Nanobody edits against a Vagococcus DNA topoisomerase

Target, DNA topoisomerase from Vagococcus: MTKINFPKGAERYFINHNRWEAVKVMKTLYQSGYRWIARDYESESLMLYNLKPKKYMDISSWGYRESDYNNSMMAESIKNTDITEIRWKNQQPTDLGQFIKDNEVEESEWKRTRI

Starting nanobody, numbered sequentially along the chain: QVQLQESGGGLVMTGGSLRLSCAVSGRIFSVKLMAWFRQAPGKEREFVSGMTWSAGKTYSADSVKDRFTISRDKTKNTVYLQMNSLKPEDTAVYYCAAGLPFAGPYLDKEEFYDYWGQGTQVTVSS

Predicted complex (target, then binder):
């Protein structure tokens, strides 16, 4: 088995994040200009985009519109399986800022409430 | 940063088979498209076969669609090209390519692939 050499900080791409860990990463990415989040068909990762993506049914994937293609397009991902409301069936991508606001909880508070 | 490394090329007789491998490393979760292209001496590089990483949807050039199959192993972060019934006209350098966020269903356009391997030579002799 060939080992993959992970750069420092690459764990978010390979280690599954629970909801709250994912939201912490989302906040950092929002500050870097990301604004949209979506999930491709059968994906274990959330994809984040700086420009609003389009849903492509024929290839079961979200992607940028041709009119937006340029060198300034950005994408990132967060491995996450427990944020099930961001799913392929959604007809629109999720607004990242609103999602963060709706899910903002301080780490110490969520640990105390233990849902 | 995505790094791609091809392997599996070589010399094979007409009618034979080869399997090419492409190891993917770096920021691999950002990759949405994987493809194989090839370039024969004196010709422009041309699309061979491609796929979406997550869903595994594939597309192949008409000249190879009944003979070549692209696939991937997500646990090894490796893409394969199984080439069967090889012909002398399949002789070329084969390149693995990776695309980050893509502009729709343009899987066969090399300008939508941002990262390229160094290539592996396939030679099909009569």
């Amino acid at each position: 088995m060939t080992k993959i050499n992970f750069p420092k900080g690459a764990e978010r791409y390979f280690i599954n994040h629970n909801r709250w860990e994912a939201v912490k990463v989302m906040k950092t990415l929002y500050q870097s200009g990301y604004r949209w989040i979506a999930r491709d068909y059968e994906s274990e990762s959330l994809m984040l985009y700086n420009l609003k993506p389009k849903k492509y049914m024929d290839i079961s994937s979200w992607g940028y519109r041709e009119s937006d293609y340029n060198n300034s397009m950005m994408a990132e991902s967060i491995k996450n399986t427990d944020i099930t409301e961001i799913r392929w069936k959604n007809q629109q991508p999720t607004d990242l800022g609103q999602f963060i606001k709706d899910n903002e909880v301080e780490e110490s508070e969520w640990k105390r409430t233990r849902i | 940063q995505v790094q791609l490394q091809e392997s599996g090329g070589g010399l094979v007789m007409t009618g034979g088979s080869l399997r090419l491998s492409c190891a993917v490393s770096g920021r691999i979760f950002s990759v949405k498209l994987m493809a194989w292209f090839r370039q024969a001496p004196g010709k422009e590089r041309e699309f061979v076969s491609g796929m979406t990483w997550s869903a595994g949807k594939t597309y192949s050039a008409d000249s190879v669609k009944d003979r070549f199959t692209i696939s991937r192993d997500k646990t090894k972060n490796t893409v394969y090209l199984q080439m069967n019934s090889l012909k002398p006209e399949d002789t070329a350098v084969y390149y693995c390519a990776a695309g980050l966020p893509f502009a729709g269903p343009y899987l066969d356009k090399e300008e939508f692939y941002d990262y390229w391997g160094q290539g592996t030579q396939v030679t099909v002799s009569s």

All structures and binding changes here are computed predictions, not measurements.

1. The F29D/T52S mutant should bind less avidly than the running best, here the starting design. Binder Phe29 in CDR1 rests against target Tyr13 and Phe14, and Thr52 in CDR2 meets target Ile59. The mutant cannot be placed reliably, but exchanging a ring for a charge beside two aromatics is a plausible cost. Neither edit is kept.

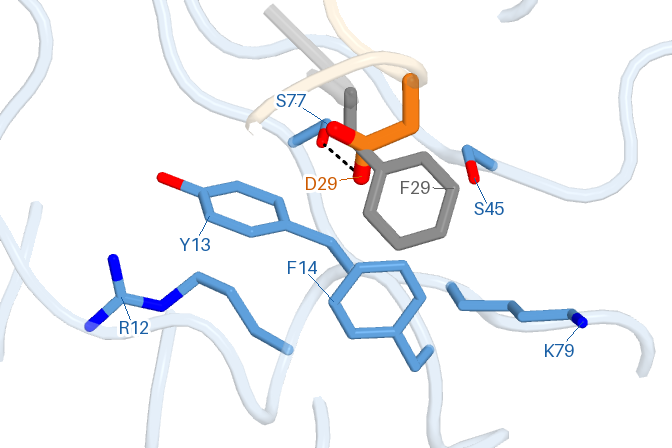
F29D near target Tyr13, Phe14 and Lys79, with the old side chain gray, the new one orange and target residues blue. Dashes in these pictures mark polar contacts in a single prediction; some don't hold up in repeat predictions, and the text doesn't count them.

2. The L107Y/F112L mutant is compared with the running best, and its predicted binding is worse. In the binder's CDR3, Leu107 grazes target Ile59 and Phe112 lies against target Tyr69. Leucine may cover that tyrosine less well, though the mutant's position is too uncertain to tell. Both edits are dropped.

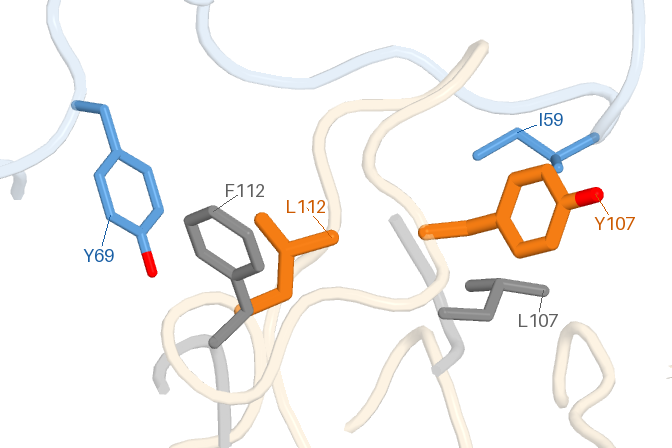
L107Y and F112L with target Ile59 and Tyr69.

3. It seems that V31I with T52S is strongly unfavorable to predicted binding. Binder Val31 has no consistent partner, Thr52 touches target Ile59, and the mutant finds no dependable placement. Both mutants containing T52S lose ground, so threonine's methyl group may matter, but the contacts do not explain so large a drop. The starting design stays.

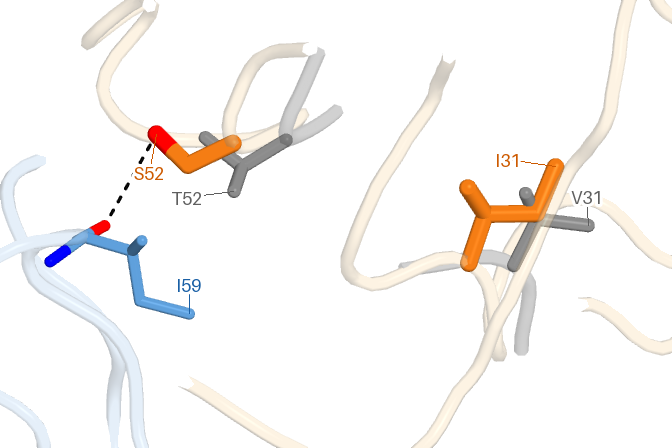
V31I and T52S with target Ile59.

4. The K32Y/P105I mutant should bind far less avidly than the running best and is set aside. Binder Lys32 forms a salt bridge with target Asp40, lies against Met47, and hydrogen-bonds to Tyr49, Ser61 and the Trp62 backbone. Binder Pro105 meets target Tyr56. The new contacts are uncertain; tyrosine probably cannot replace the charged amine, and losing proline may also loosen CDR3.

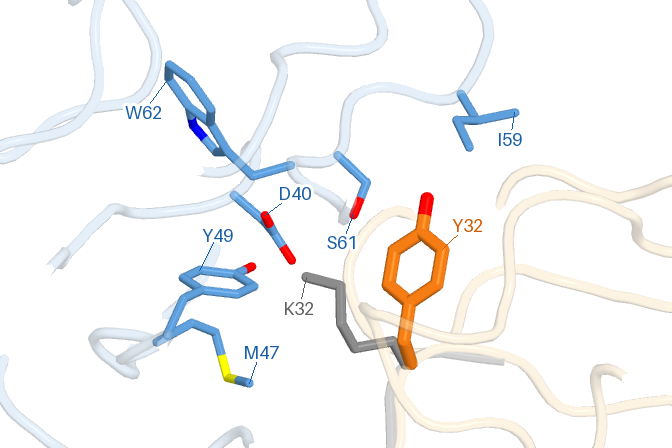
K32Y laid onto the earlier pose, with target Asp40, Met47, Tyr49, Ser61 and Trp62.

5. The K57F/P101V mutant is weighed against the running best, and its predicted binding is far better. In CDR2, Phe57 contacts target Ile59 as lysine does. In CDR3, Val101 keeps proline's contacts with target Tyr64 and Ala75 and adds Met1. Binder Phe29, Ser30 and Ser54 gain contacts with target Lys79, Ser77 and Ser43, respectively, while hydrogen bonds to target Ser61 and Tyr69 disappear. Better nonpolar fit or a relaxed loop could be responsible, and neither edit can be credited alone. Both carry forward.

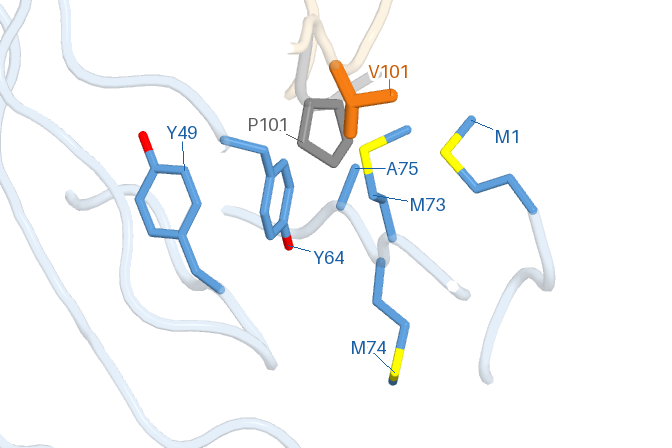
P101V with target Met1, Tyr64, Met73 and Ala75.

6. Placed in the running best, K32A and Y106F seem highly unfavorable to modelled binding. Binder Ala32 loses lysine's links to target Asp40, Met47, Tyr49 and Trp62. In CDR3, Phe106 lacks the hydroxyl for tyrosine's hydrogen bond to target Glu66 and has no stable contact. New CDR1 contacts with target Pro7, Ala10 and Phe14 apparently cannot offset these losses. The edits are discarded.

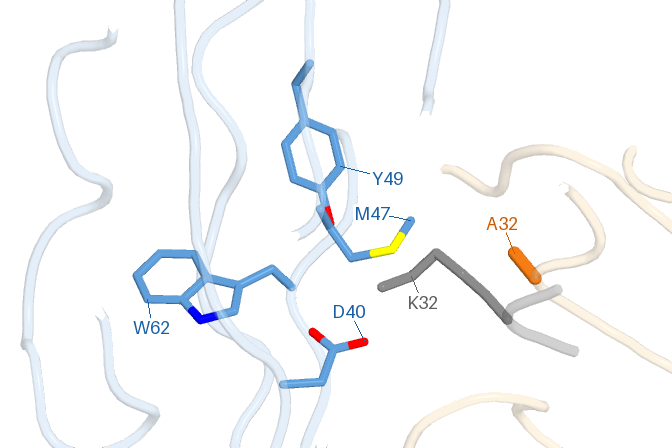
K32A with target Asp40, Met47, Tyr49 and Trp62.

7. The F102R/P105S mutant is expected to bind much less avidly than the running best. Binder Phe102 nestles among target Tyr56, Ile59, Ser61, Trp62 and Gly63, with a backbone hydrogen bond to Tyr64. Binder Pro105 also covers target Tyr56 and Ile59. No trustworthy pose emerges, perhaps because charged and polar replacements suit this largely nonpolar patch poorly. Neither is retained.

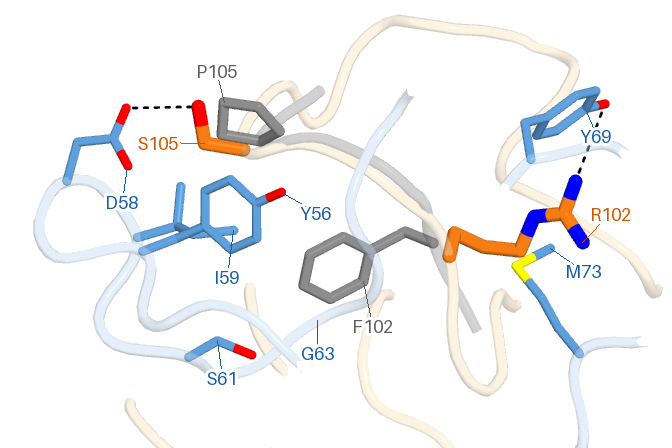
F102R and P105S with target Tyr56, Ile59, Ser61 and Gly63.

8. The A103E/P105I mutant is assessed against the running best, and its computed binding is far worse. Binder Ala103 sits against target Tyr64 and Tyr69, and Pro105 against target Tyr56 and Ile59. The new arrangement is unresolved. Glutamate might crowd the site or repel target Glu66, while isoleucine might distort the loop. The running best is unchanged.

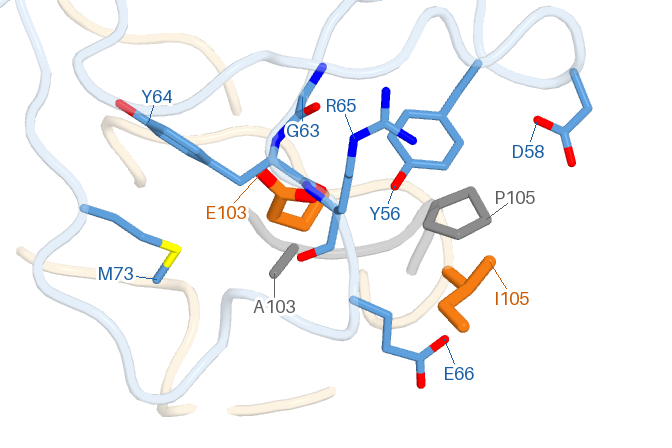
A103E and P105I laid onto the earlier pose, with target Tyr56, Tyr64 and Glu66.

9. It seems that R27N with G104L is very unfavorable to predicted binding. In CDR1, Arg27 forms a salt bridge with target Glu76 and contacts Phe6 and Tyr13, whereas Asn27 holds nothing steadily. The backbone of binder Gly104 hydrogen-bonds to target Tyr56 and Tyr64, but Leu104 only brushes target Ala75, and the nanobody docks differently. Either lost charge or added bulk could displace it. Both edits are dropped.

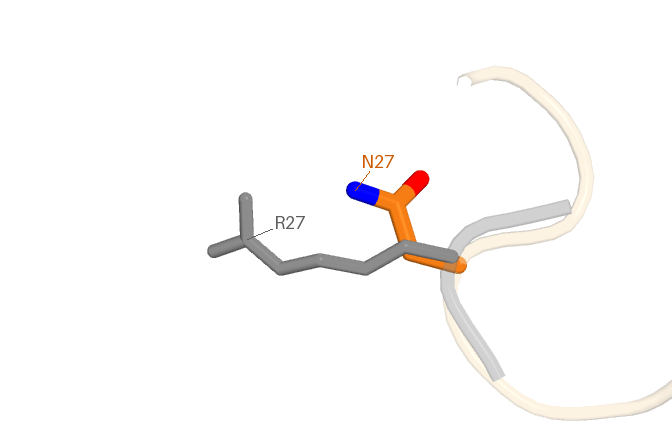
R27N with the old binder laid onto the new pose and no target residue near enough to draw.

10. The L100V/F102Y mutant should bind far less avidly than the running best and is not kept. Binder Leu100 touches target Ala75, and Phe102 occupies the patch around target Ile59 and Trp62. With no reliable placement, the cause is conjecture: the added hydroxyl may lack room or a partner, or the shorter, branched valine may disturb CDR3.

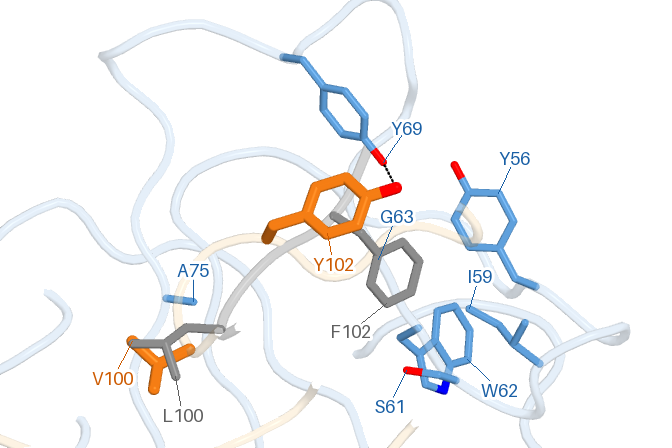
L100V and F102Y with target Tyr56, Ile59, Trp62 and Ala75.

11. The F29Y/L107R mutant is compared with the running best, and its modelled binding is worse. Binder Tyr29 retains target Phe14 and Lys79, adds Tyr13, and hydrogen-bonds to Ser77 and Lys79. Binder Arg107 keeps target Ile59 and gains a salt bridge with Asp58. However, binder Ser54, Ala55 and Pro105 lose their packing against target Ser43, Tyr41 and Tyr56, respectively. The new polar links may come at the expense of fit elsewhere. Neither edit carries forward.

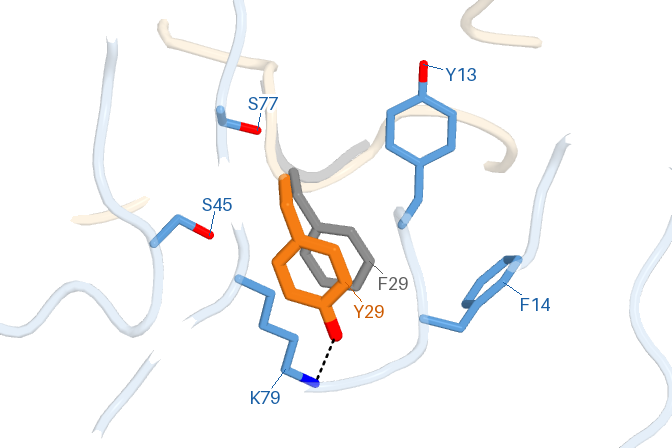
F29Y with target Tyr13, Phe14, Ser77 and Lys79.

12. Added to the running best, T52I and A103F seem strongly unfavorable to computed binding. Binder Thr52 only skims target Ile59 and Ser61, while Ala103 lies against target Tyr64 and Tyr69. Both replacements are larger, so crowding is plausible, although the pose is too doubtful to confirm it. The mutant is set aside.

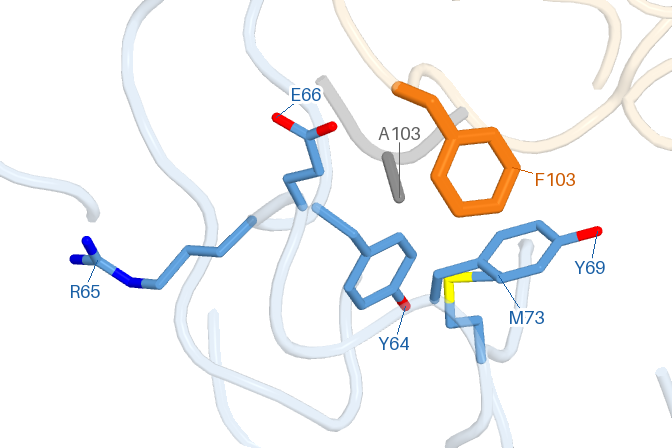
A103F laid onto the earlier pose, with target Tyr64, Tyr69 and Met73.

13. The A103V/Y106R mutant is predicted to bind much less avidly than the running best. Binder Val103 keeps target Tyr64 but trades Tyr69 for Arg65, Glu66 and Met73. Despite its opposite charge, binder Arg106 hardly reaches target Glu66, which pairs with binder Lys109. CDR2 also loses contacts with target Tyr41, Ser43 and Ser60, suggesting that changes in CDR3 unsettle the neighboring loop. Both edits are discarded.

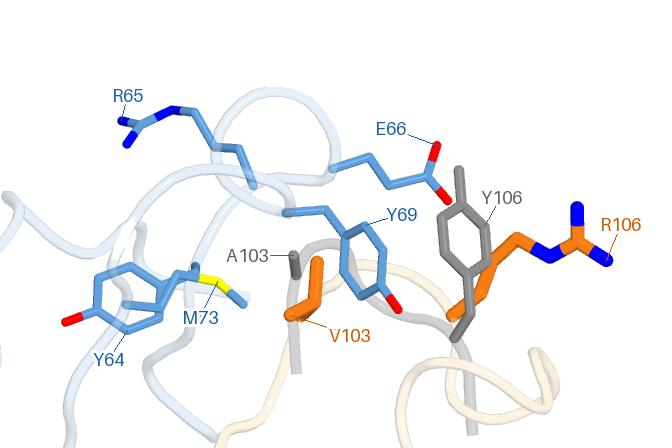
A103V and Y106R with target Tyr64, Glu66, Tyr69 and Met73.

14. The F57R/V101R mutant is weighed against the running best, and its predicted binding is better. Binder Arg57 keeps target Ile59 and adds packing and a hydrogen bond with Ser60. Binder Arg101 retains target Tyr64 and Ala75, gives up Met1, and reaches Met73, hydrogen-bonding to its backbone. CDR1 gains target Ile15 but loses contacts with Tyr13 and Ser77. Arginine's long stem probably preserves packing while its tip finds a polar partner. Both edits carry forward.

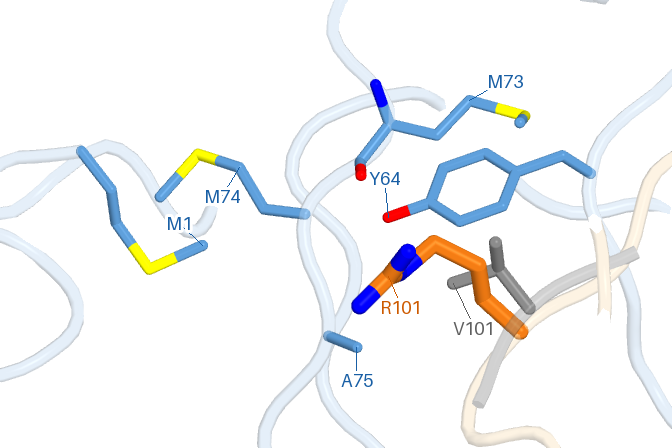
V101R with target Met1, Tyr64, Met73 and Ala75.

15. It seems that R57L with R101K is unfavorable to predicted binding. Binder Leu57 still meets target Ile59 but loses Ser60, as does binder Ala55. Binder Lys101 still lies against target Tyr64, Met73 and Ala75, without the hydrogen bond to the Met73 backbone. The missing hydrogen bonds are a likely cause, though their shares cannot be separated. The arginines stay.

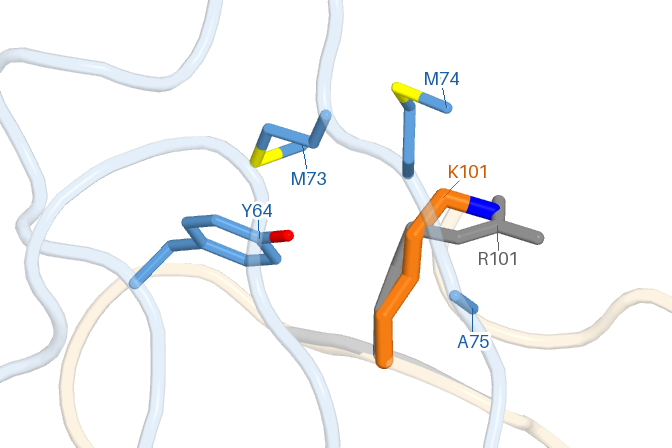
R101K with target Tyr64, Met73 and Ala75.

The best design overall is mutant 14, which differs from the start by K57R and P101R. It is predicted to bind far better than the starting design, with a confidently modelled interface.

Final sequence: QVQLQESGGGLVMTGGSLRLSCAVSGRIFSVKLMAWFRQAPGKEREFVSGMTWSAGRTYSADSVKDRFTISRDKTKNTVYLQMNSLKPEDTAVYYCAAGLRFAGPYLDKEEFYDYWGQGTQVTVSS

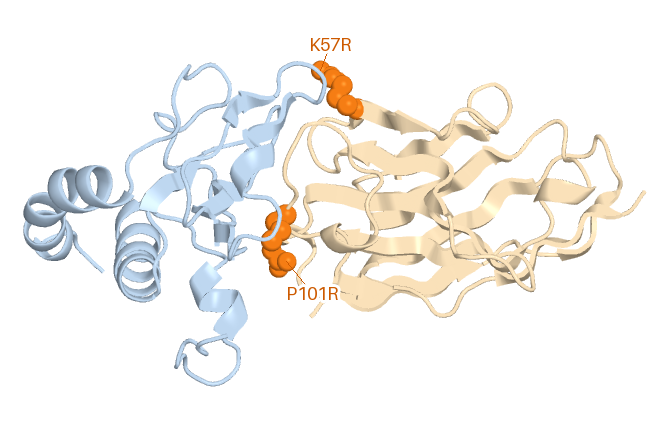
The final complex, with the target pale blue, the binder pale orange and the side chains changed by K57R and P101R as orange spheres.

The predictions favor a closely fitted CDR3: Phe102 on the patch around target Tyr56, Ile59 and Trp62, small Ala103 against target Tyr64 and Tyr69, Gly104 bonded to the target backbone, and Pro105 and Phe112 covering target tyrosines. In CDR1, they favor positive Lys32 and Arg27 opposite target Asp40 and Glu76, with nonpolar Phe29 beside target Phe14. At binder positions 57 and 101, a pair of arginines fares best, combining packing with hydrogen bonds to target Ser60 and Met73.

The predictions disfavor mutants that enlarge binder residues 103 or 104, make 29 or 102 more polar, replace Thr52, Pro105 or Tyr106, or remove the CDR1 charges. Extra polar contacts need not help when packing is lost elsewhere. Because every mutant carries two edits, each preference at a single position remains an inference.